Researcher: The target is a GST N-terminal domain-containing protein from Euplotes crassus, possibly just one domain of it: MSKSKLTLYTNVFSPYSRTVMNILALLEIEHEEYVIDLLNGEQTSEWYKKINPKMKIPAIKDGDHCMGESIDICKYLVETRKLKTPAWPVDNQK

The starting nanobody, numbered sequentially like the target: QVQLQESGGGLVQAGGSLRLSCAASGSTISNLLVGWYRQAPGKQREFVAISVGGIQIYAGSVKGRFTISRDNAKNTVYLQMNSLEPEDTAVYYCNVYKKKRDYWGQGTQVTVSA

The two are predicted to dock like this:
Amino acid sequence: MSKSKLTLYTNVFSPYSRTVMNILALLEIEHEEYVIDLLNGEQTSEWYKKINPKMKIPAIKDGDHCMGESIDICKYLVETRKLKTPAWPVDNQK
Amino acid sequence: QVQLQESGGGLVQAGGSLRLSCAASGSTISNLLVGWYRQAPGKQREFVAISVGGIQIYAGSVKGRFTISRDNAKNTVYLQMNSLEPEDTAVYYCNVYKKKRDYWGQGTQVTVSA
């Protein structure tokens, strides 16, 4: 969904999820959180494998774009929300 | 409102090193996105390095040569520049991102001679 809906797939005890949450907060990015039920193996579900084939948390879905790996997610958020915003300085010509 | 002052620029021969400093006032920057950008004559301002949340991101042209770091006690951001090339010649600007606003310093000139 290209409506700028961002979902974070997380578990509250994961330090890697906390790293992504910190970036979301610093950049003030609106998002929803979905807590993966690790006890019942939800991370191995067919729908979650389509989000993150490694079946790990955290992961995000940003419109149609899905990805895992906390550091990669953080870089993605900075690149898409900070470095490529329309408010980039006026000297940023091609 | 954040005020930023860069220092440490100058003239250096290719292969040399410089360390830029950016002192911040008006706000603590320890929990903010901070970065370095540069603008060469006749070119657009370009991204060099960002530090946020324990993560560092570099432009491909400087990766492995430049290192961004912080000293939170001094409310200061650094850019260590090693293996400098003439193509690194530019005015370097410190940047802080706070509440969806960018704050910029006045810049410091770095000139790398062949």
């Amino acid at each position: 969904m290209s409506k700028s809906k961002l979902t974070l797939y997380t578990n509250v005890f994961s330090p890697y999820s906390r790293t992504v949450m910190n970036i979301l907060a610093l950049l003030e990015i609106e998002h929803e959180e979905y807590v993966i039920d690790l006890l019942n193996g939800e991370q191995t579900s067919e729908w979650y494998k389509k989000i993150n084939p490694k079946m790990k948390i955290p992961a995000i879905k940003d419109g149609d774009h899905c990805m895992g790996e906390s550091i990669d997610i953080c870089k993605y958020l900075v690149e898409t929300r900070k470095l490529k915003t329309p408010a980039w300085p006026v000297d940023n010509q091609k | 409102q954040v005020q930023l002052q860069e220092s440490g620029g100058g003239l250096v021969q290719a292969g040399g090193s410089l360390r830029l400093s950016c002192a911040a006032s008006g706000s603590t920057i320890s929990n903010l996105l901070v970065g370095w950008y540069r603008q060469a004559p006749g070119k657009q301002r370009e991204f060099v390095a960002i530090s946020v949340g324990g993560i560092q991101i570099y432009a491909g042209s400087v990766k492995g040569r430049f290192t961004i770091s912080r000293d939170n006690a001094k409310n200061t951001v650094y850019l260590q520049m090693n293996s400098l090339e003439p193509e690194d010649t530019a005015v370097y600007y410190c940047n802080v991102y706070k509440k969806k606003r960018d704050y910029w310093g006045q810049g410091t000139q770095v000139t790398v001679s062949a």

Modeller: All the structures and effects on binding here are computer predictions, not laboratory measurements.

Researcher: The first round swaps the binder's Ile57 to Pro, in CDR2. Is that worth pursuing?

Modeller: No, it is predicted to bind far worse. Ile57 rests against the target's helical Lys75 and Val78, whereas the proline variant cannot be placed reliably. Proline may both remove that hydrophobic contact and distort the backbone. The starting design remains the running best.

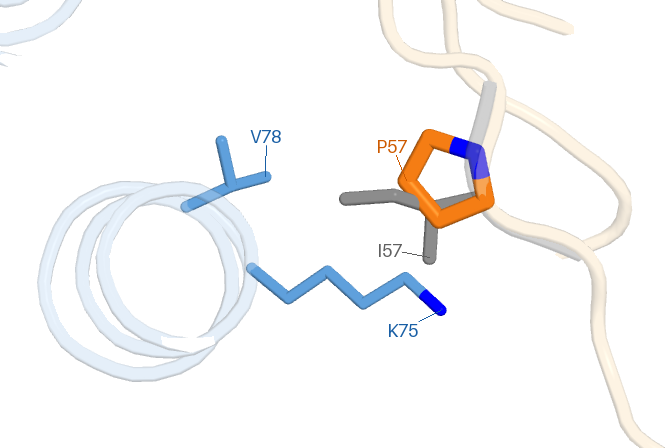
Ile57 to Pro near the target's Lys75 and Val78, with the old side chain gray, the new one orange and target residues blue. Throughout, dashed lines are the polar contacts of just the one model drawn; the discussion ignores those that don't recur across predictions.

Researcher: How do you rate Asp102 to Phe, in CDR3, for affinity?

Modeller: Strongly negative, by prediction. Asp102 forms a salt bridge with the target's Lys82, which uncharged phenylalanine cannot do. No dependable pose emerges, so the lost charge pairing is only a likely cause. Asp102 stays.

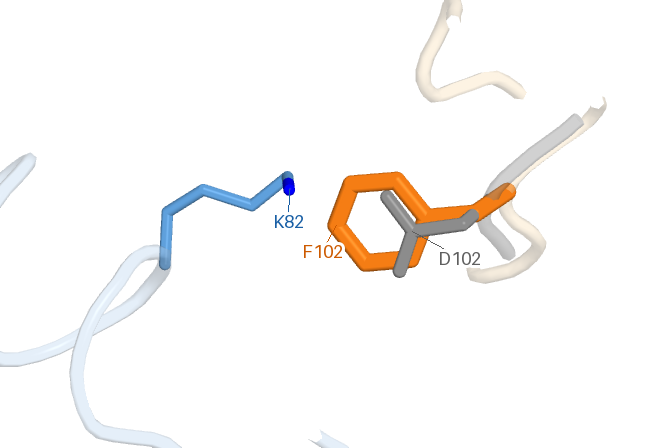
Asp102 to Phe beside the target's Lys82.

Researcher: Would Gly53 to Phe in CDR2, together with Lys98 to Arg in CDR3, disrupt binding?

Modeller: No, the pair enhances predicted binding. Gly53 only grazes the target's Asn22, Ile23 and Leu26, while phenylalanine packs against this largely hydrophobic helical patch. The pose shifts, and the binder's Leu33 gains contact with the target's Val78. Neither lysine nor arginine at 98 touches the target consistently. Filling the space at 53 is the plausible explanation, though neither swap is isolated. Both enter the running best.

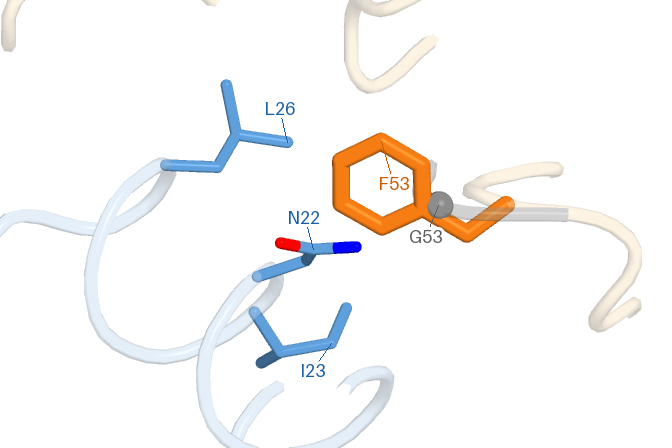
Gly53 to Phe with the target's Asn22, Ile23 and Leu26.

Researcher: Is Phe53 to Leu worth pursuing from there?

Modeller: Not for binding, which is predicted to be about the same. Leucine covers the same target residues, Asn22, Ile23 and Leu26. The patch seems to accept hydrophobic bulk without requiring an aromatic ring. The running best keeps Phe53.

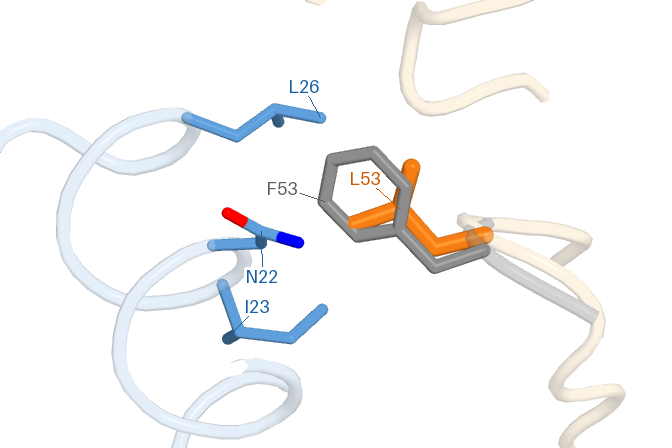
Phe53 to Leu with the target's Asn22, Ile23 and Leu26.

Researcher: What is your rating for Ile50 to Tyr, in CDR2?

Modeller: Positive for predicted affinity. Isoleucine lies against the target's Val78 and Leu83. Tyrosine gives up Val78 but keeps Leu83, and it both packs against the target's Lys82 and hydrogen-bonds to it. Lysine has a greasy stem and a charged tip, so a ring bearing a hydroxyl probably suits it well. Tyr50 joins the running best.

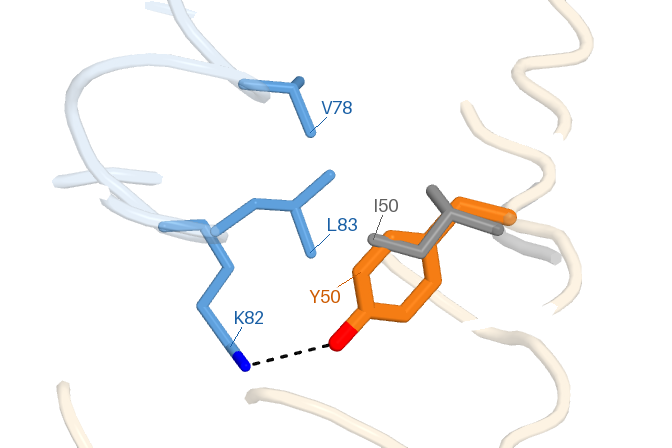
Ile50 to Tyr with the target's Val78, Lys82 and Leu83.

Researcher: Would Leu33 to Ala in CDR1, plus Lys100 to Arg in CDR3, disrupt binding?

Modeller: Yes, severely, according to the prediction. Leu33 sits against the target's Val78 and Lys82, while alanine merely brushes its Leu26. Arg100 keeps lysine's contact with the target's Glu28 and adds a salt bridge. The binder gains packing elsewhere, including Arg45 on the target's Trp88, but its Tyr50 loses the hydrogen bond to Lys82. I suspect the missing leucine bulk, though this round cannot separate the swaps. Neither is kept.

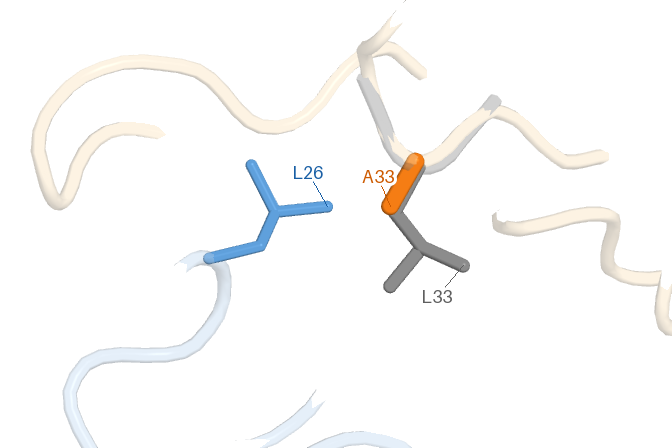
Leu33 to Ala near the target's Leu26.

Researcher: Is Tyr50 to Asp, combined with Tyr97 to Phe in CDR3, worth pursuing?

Modeller: No, modelled binding is far worse. Asp50 loses tyrosine's hold on the target's Lys82 and hardly reaches its Val78 and Leu83. Phe97 preserves tyrosine's packing on the target's Leu27 and Lys82. The pose shifts, and the binder's Asn95 picks up a hydrogen bond to Lys82. A short, charged side chain at 50 probably fits these hydrophobic neighbours poorly, but Phe97 cannot be cleared. Both tyrosines stay.

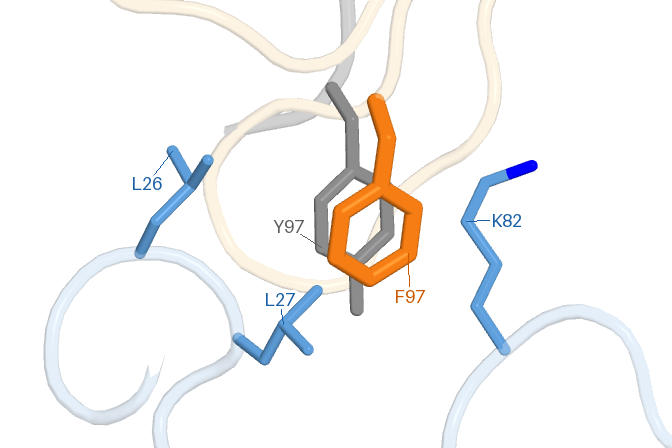
Tyr97 to Phe with the target's Leu26, Leu27 and Lys82.

Researcher: Positive, negative or null for Asp102 to Ser?

Modeller: Predicted negative, by a wide margin. The salt bridge to the target's Lys82 disappears, leaving serine in only faint contact with that lysine and the target's Ala87, Val90 and Asn92. Since a small polar residue fares badly, as bulky phenylalanine does, the negative charge is probably what counts. Asp102 stays.

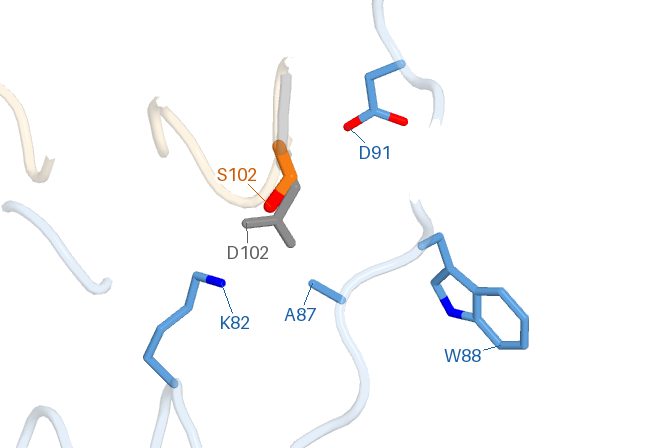
Asp102 to Ser near the target's Lys82, Ala87, Trp88 and Asp91.

Researcher: Would Ile57 to Val disturb binding?

Modeller: Yes, predicted binding is weaker. Valine, one carbon smaller, still meets the target's Lys75 but no longer its Val78. As the pose shifts, the binder's Tyr50 moves onto Val78 and loses both its packing and its hydrogen bond with the target's Lys82. New contacts from the binder's Ile55 and Trp104 apparently do not compensate. Isoleucine's reach may help hold its neighbours in place, and it stays.

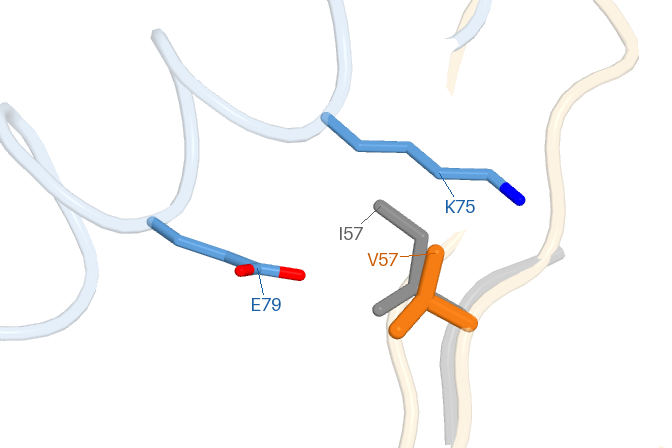
Ile57 to Val near the target's Lys75 and Glu79.

Researcher: Is there anything to pursue in Leu33 to Asp?

Modeller: No, it is expected to bind far worse. Leucine's packing on the target's Val78 and Lys82 is gone. The binder adopts a different pose, where Asp33 touches and hydrogen-bonds to the target's Thr19. Burying a carboxylate beside Val78 would probably be costly, even with a lysine nearby. The running best keeps Leu33.

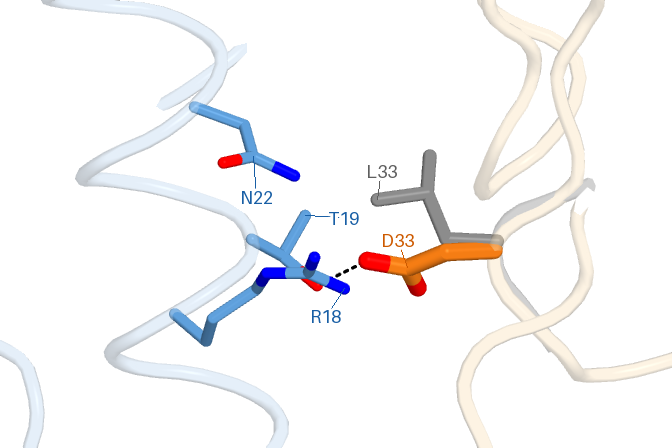
Leu33 to Asp near the target's Arg18, Thr19 and Asn22.

Researcher: How do you rate Tyr50 to Leu together with Ile57 to Thr?

Modeller: Strongly negative in the prediction. In a shifted pose, Leu50 packs on the target's Val78 and Leu83, much as the original isoleucine does, but lacks tyrosine's interactions with its Lys82. The smaller, more polar Thr57 leaves the target's Lys75 and Val78 and just skims its Glu79. Each swap gives up contacts, so both may contribute. Neither carries forward.

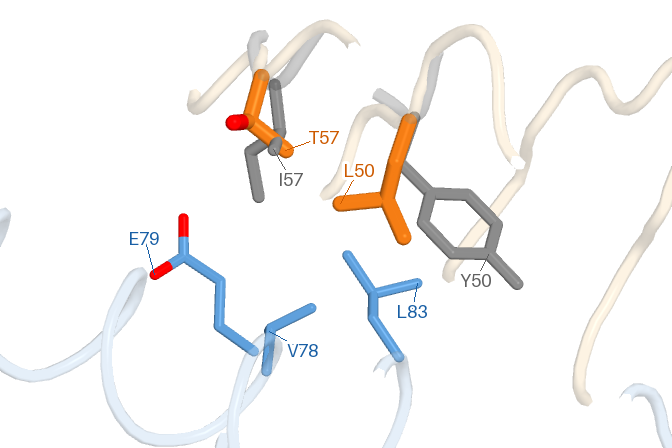
Tyr50 to Leu and Ile57 to Thr with the target's Val78, Glu79 and Leu83.

Researcher: Would Phe53 to Trp with Tyr97 to Asp disrupt binding?

Modeller: Yes, modelled binding drops. Tryptophan covers the target's Asn22, Ile23 and Leu26, as phenylalanine does. Asp97 stays against the target's Lys82 and adds a salt bridge, but gives up tyrosine's contact with its Leu27. The pose shifts: the binder's Ile55 gains the target's Ile71, but Tyr50 loses its hydrogen bond to Lys82 and the binder's Val52 leaves Ile23. Extra bulk at 53 or lost packing at 97 could be responsible. The running best stands.

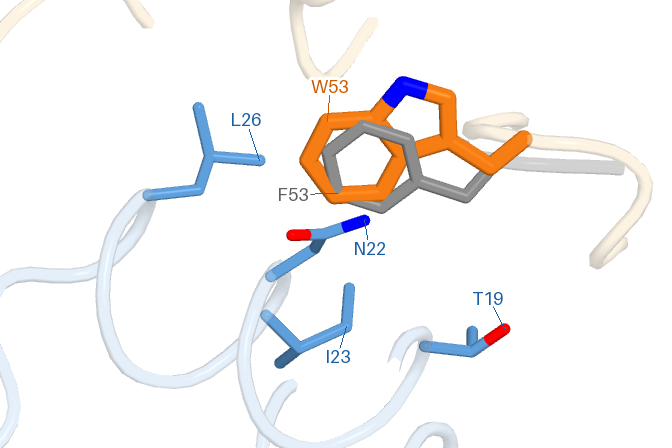
Phe53 to Trp with the target's Thr19, Asn22, Ile23 and Leu26.

Researcher: Is Leu33 to Phe, paired with Asp102 to Glu, worth pursuing?

Modeller: No, the predicted binding is far worse. Phe33 keeps the target's Val78 and trades its Lys82 for Leu26 and Leu27, while Glu102 retains the salt bridge to Lys82. The contacts look reasonable and don't explain the loss. Both side chains are larger and the pose shifts, so fit may be the trouble. Neither swap is kept.

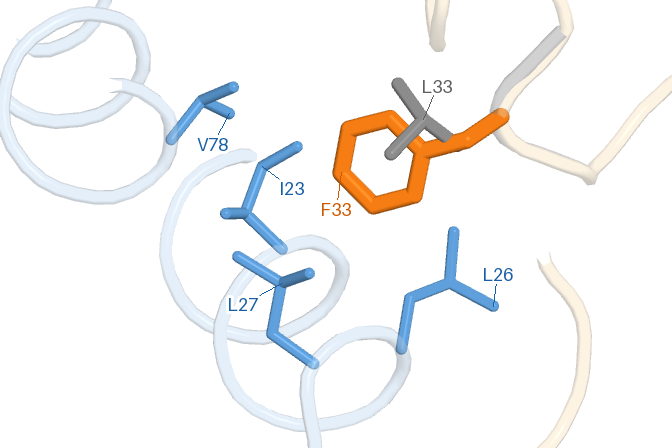
Leu33 to Phe with the target's Ile23, Leu26, Leu27 and Val78.

Researcher: What rating do you give Tyr50 to Ser plus Ile55 to Pro, both in CDR2?

Modeller: Negative, with a large predicted loss. Serine makes no lasting contact, so tyrosine's interactions with the target's Lys82 and Leu83 vanish. Its hydroxyl is presumably too close to the backbone to substitute. Ile55 lies against the target's Cys74 and Lys75, whereas proline meets its Ile71 and Lys75 and may also reshape the loop. The swaps' shares are unknown, and both are dropped.

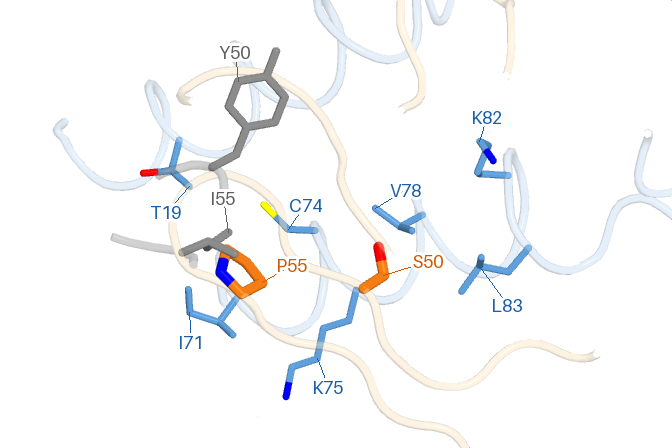
Ile55 to Pro and Tyr50 to Ser with the target's Ile71, Cys74, Lys75, Val78, Lys82 and Leu83.

Researcher: Would Lys100 to Arg disrupt binding on its own?

Modeller: No, predicted binding looks undisturbed. Arginine keeps the contact with Glu28, in a target loop, and adds a salt bridge that brings no clear benefit, perhaps because water competes for these charges. This points to Leu33 to Ala as the damaging half of the earlier pair. The running best keeps Lys100.

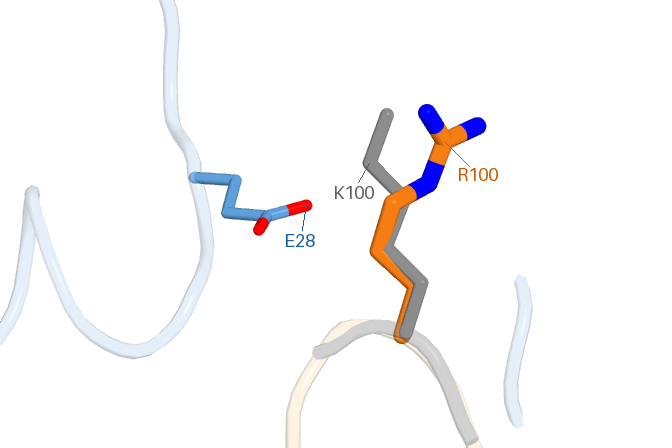
Lys100 to Arg beside the target's Glu28.

Researcher: Is Asp102 to Phe worth pursuing now that Tyr50, Phe53 and Arg98 are in place?

Modeller: No, it is again predicted to bind far worse. This time there is a pose, a shifted one, with Phe102 against the target's Lys82 and Pro86. The salt bridge is gone, and the binder's Tyr50 also lets go of Lys82. The binder's Arg45 gains a hydrogen bond to the backbone of Pro86 and packs on the target's Trp88, and the binder's Leu33 reaches Leu27. These gains seem unable to replace the interactions around Lys82, so Asp102 stays.

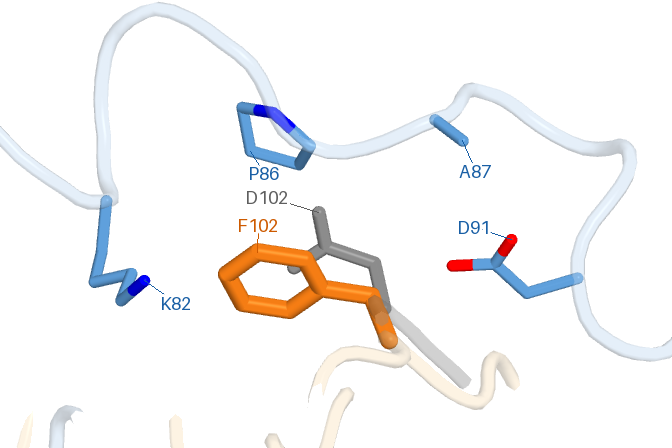
Asp102 to Phe near the target's Lys82, Pro86, Ala87 and Asp91.

Researcher: Which design is best overall?

Modeller: The one carrying Ile50 to Tyr, Gly53 to Phe and Lys98 to Arg. It has a confidently modelled interface and is predicted to bind far better than the start: QVQLQESGGGLVQAGGSLRLSCAASGSTISNLLVGWYRQAPGKQREFVAYSVFGIQIYAGSVKGRFTISRDNAKNTVYLQMNSLEPEDTAVYYCNVYRKKRDYWGQGTQVTVSA

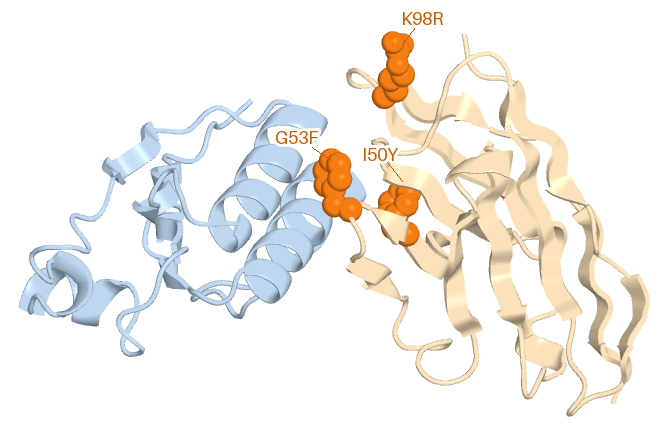
The whole final complex, with the target pale blue, the binder pale orange and side chains that differ from the start as orange spheres.

Researcher: So what does this target want from a binder?

Modeller: The predictions favor surrounding the target's Lys82. The binder's Asp102 supplies a salt bridge, Tyr50 and the framework's Tyr37 supply hydrogen bonds, and Leu33, Tyr50 and Tyr97 pack against it.

Around that, they favor well-sized hydrophobic side chains on the target's helices: leucine at binder position 33 for Val78, isoleucine at 57 for Lys75 and Val78, and phenylalanine or leucine at 53 for Asn22, Ile23 and Leu26. The binder's Phe47, Val52 and Ile55 add packing, though their individual worth is untested. Lysine and arginine serve about equally at 100.

They argue against removing the charge at 102, shrinking 33 or making it acidic, and putting valine or proline at 57. Replacements for Tyr50 also fare badly, although each comes with a second swap. An extra salt bridge or hydrogen bond is no guarantee of a predicted gain, especially when it comes at the cost of packing or of Tyr50's hold on the target's Lys82.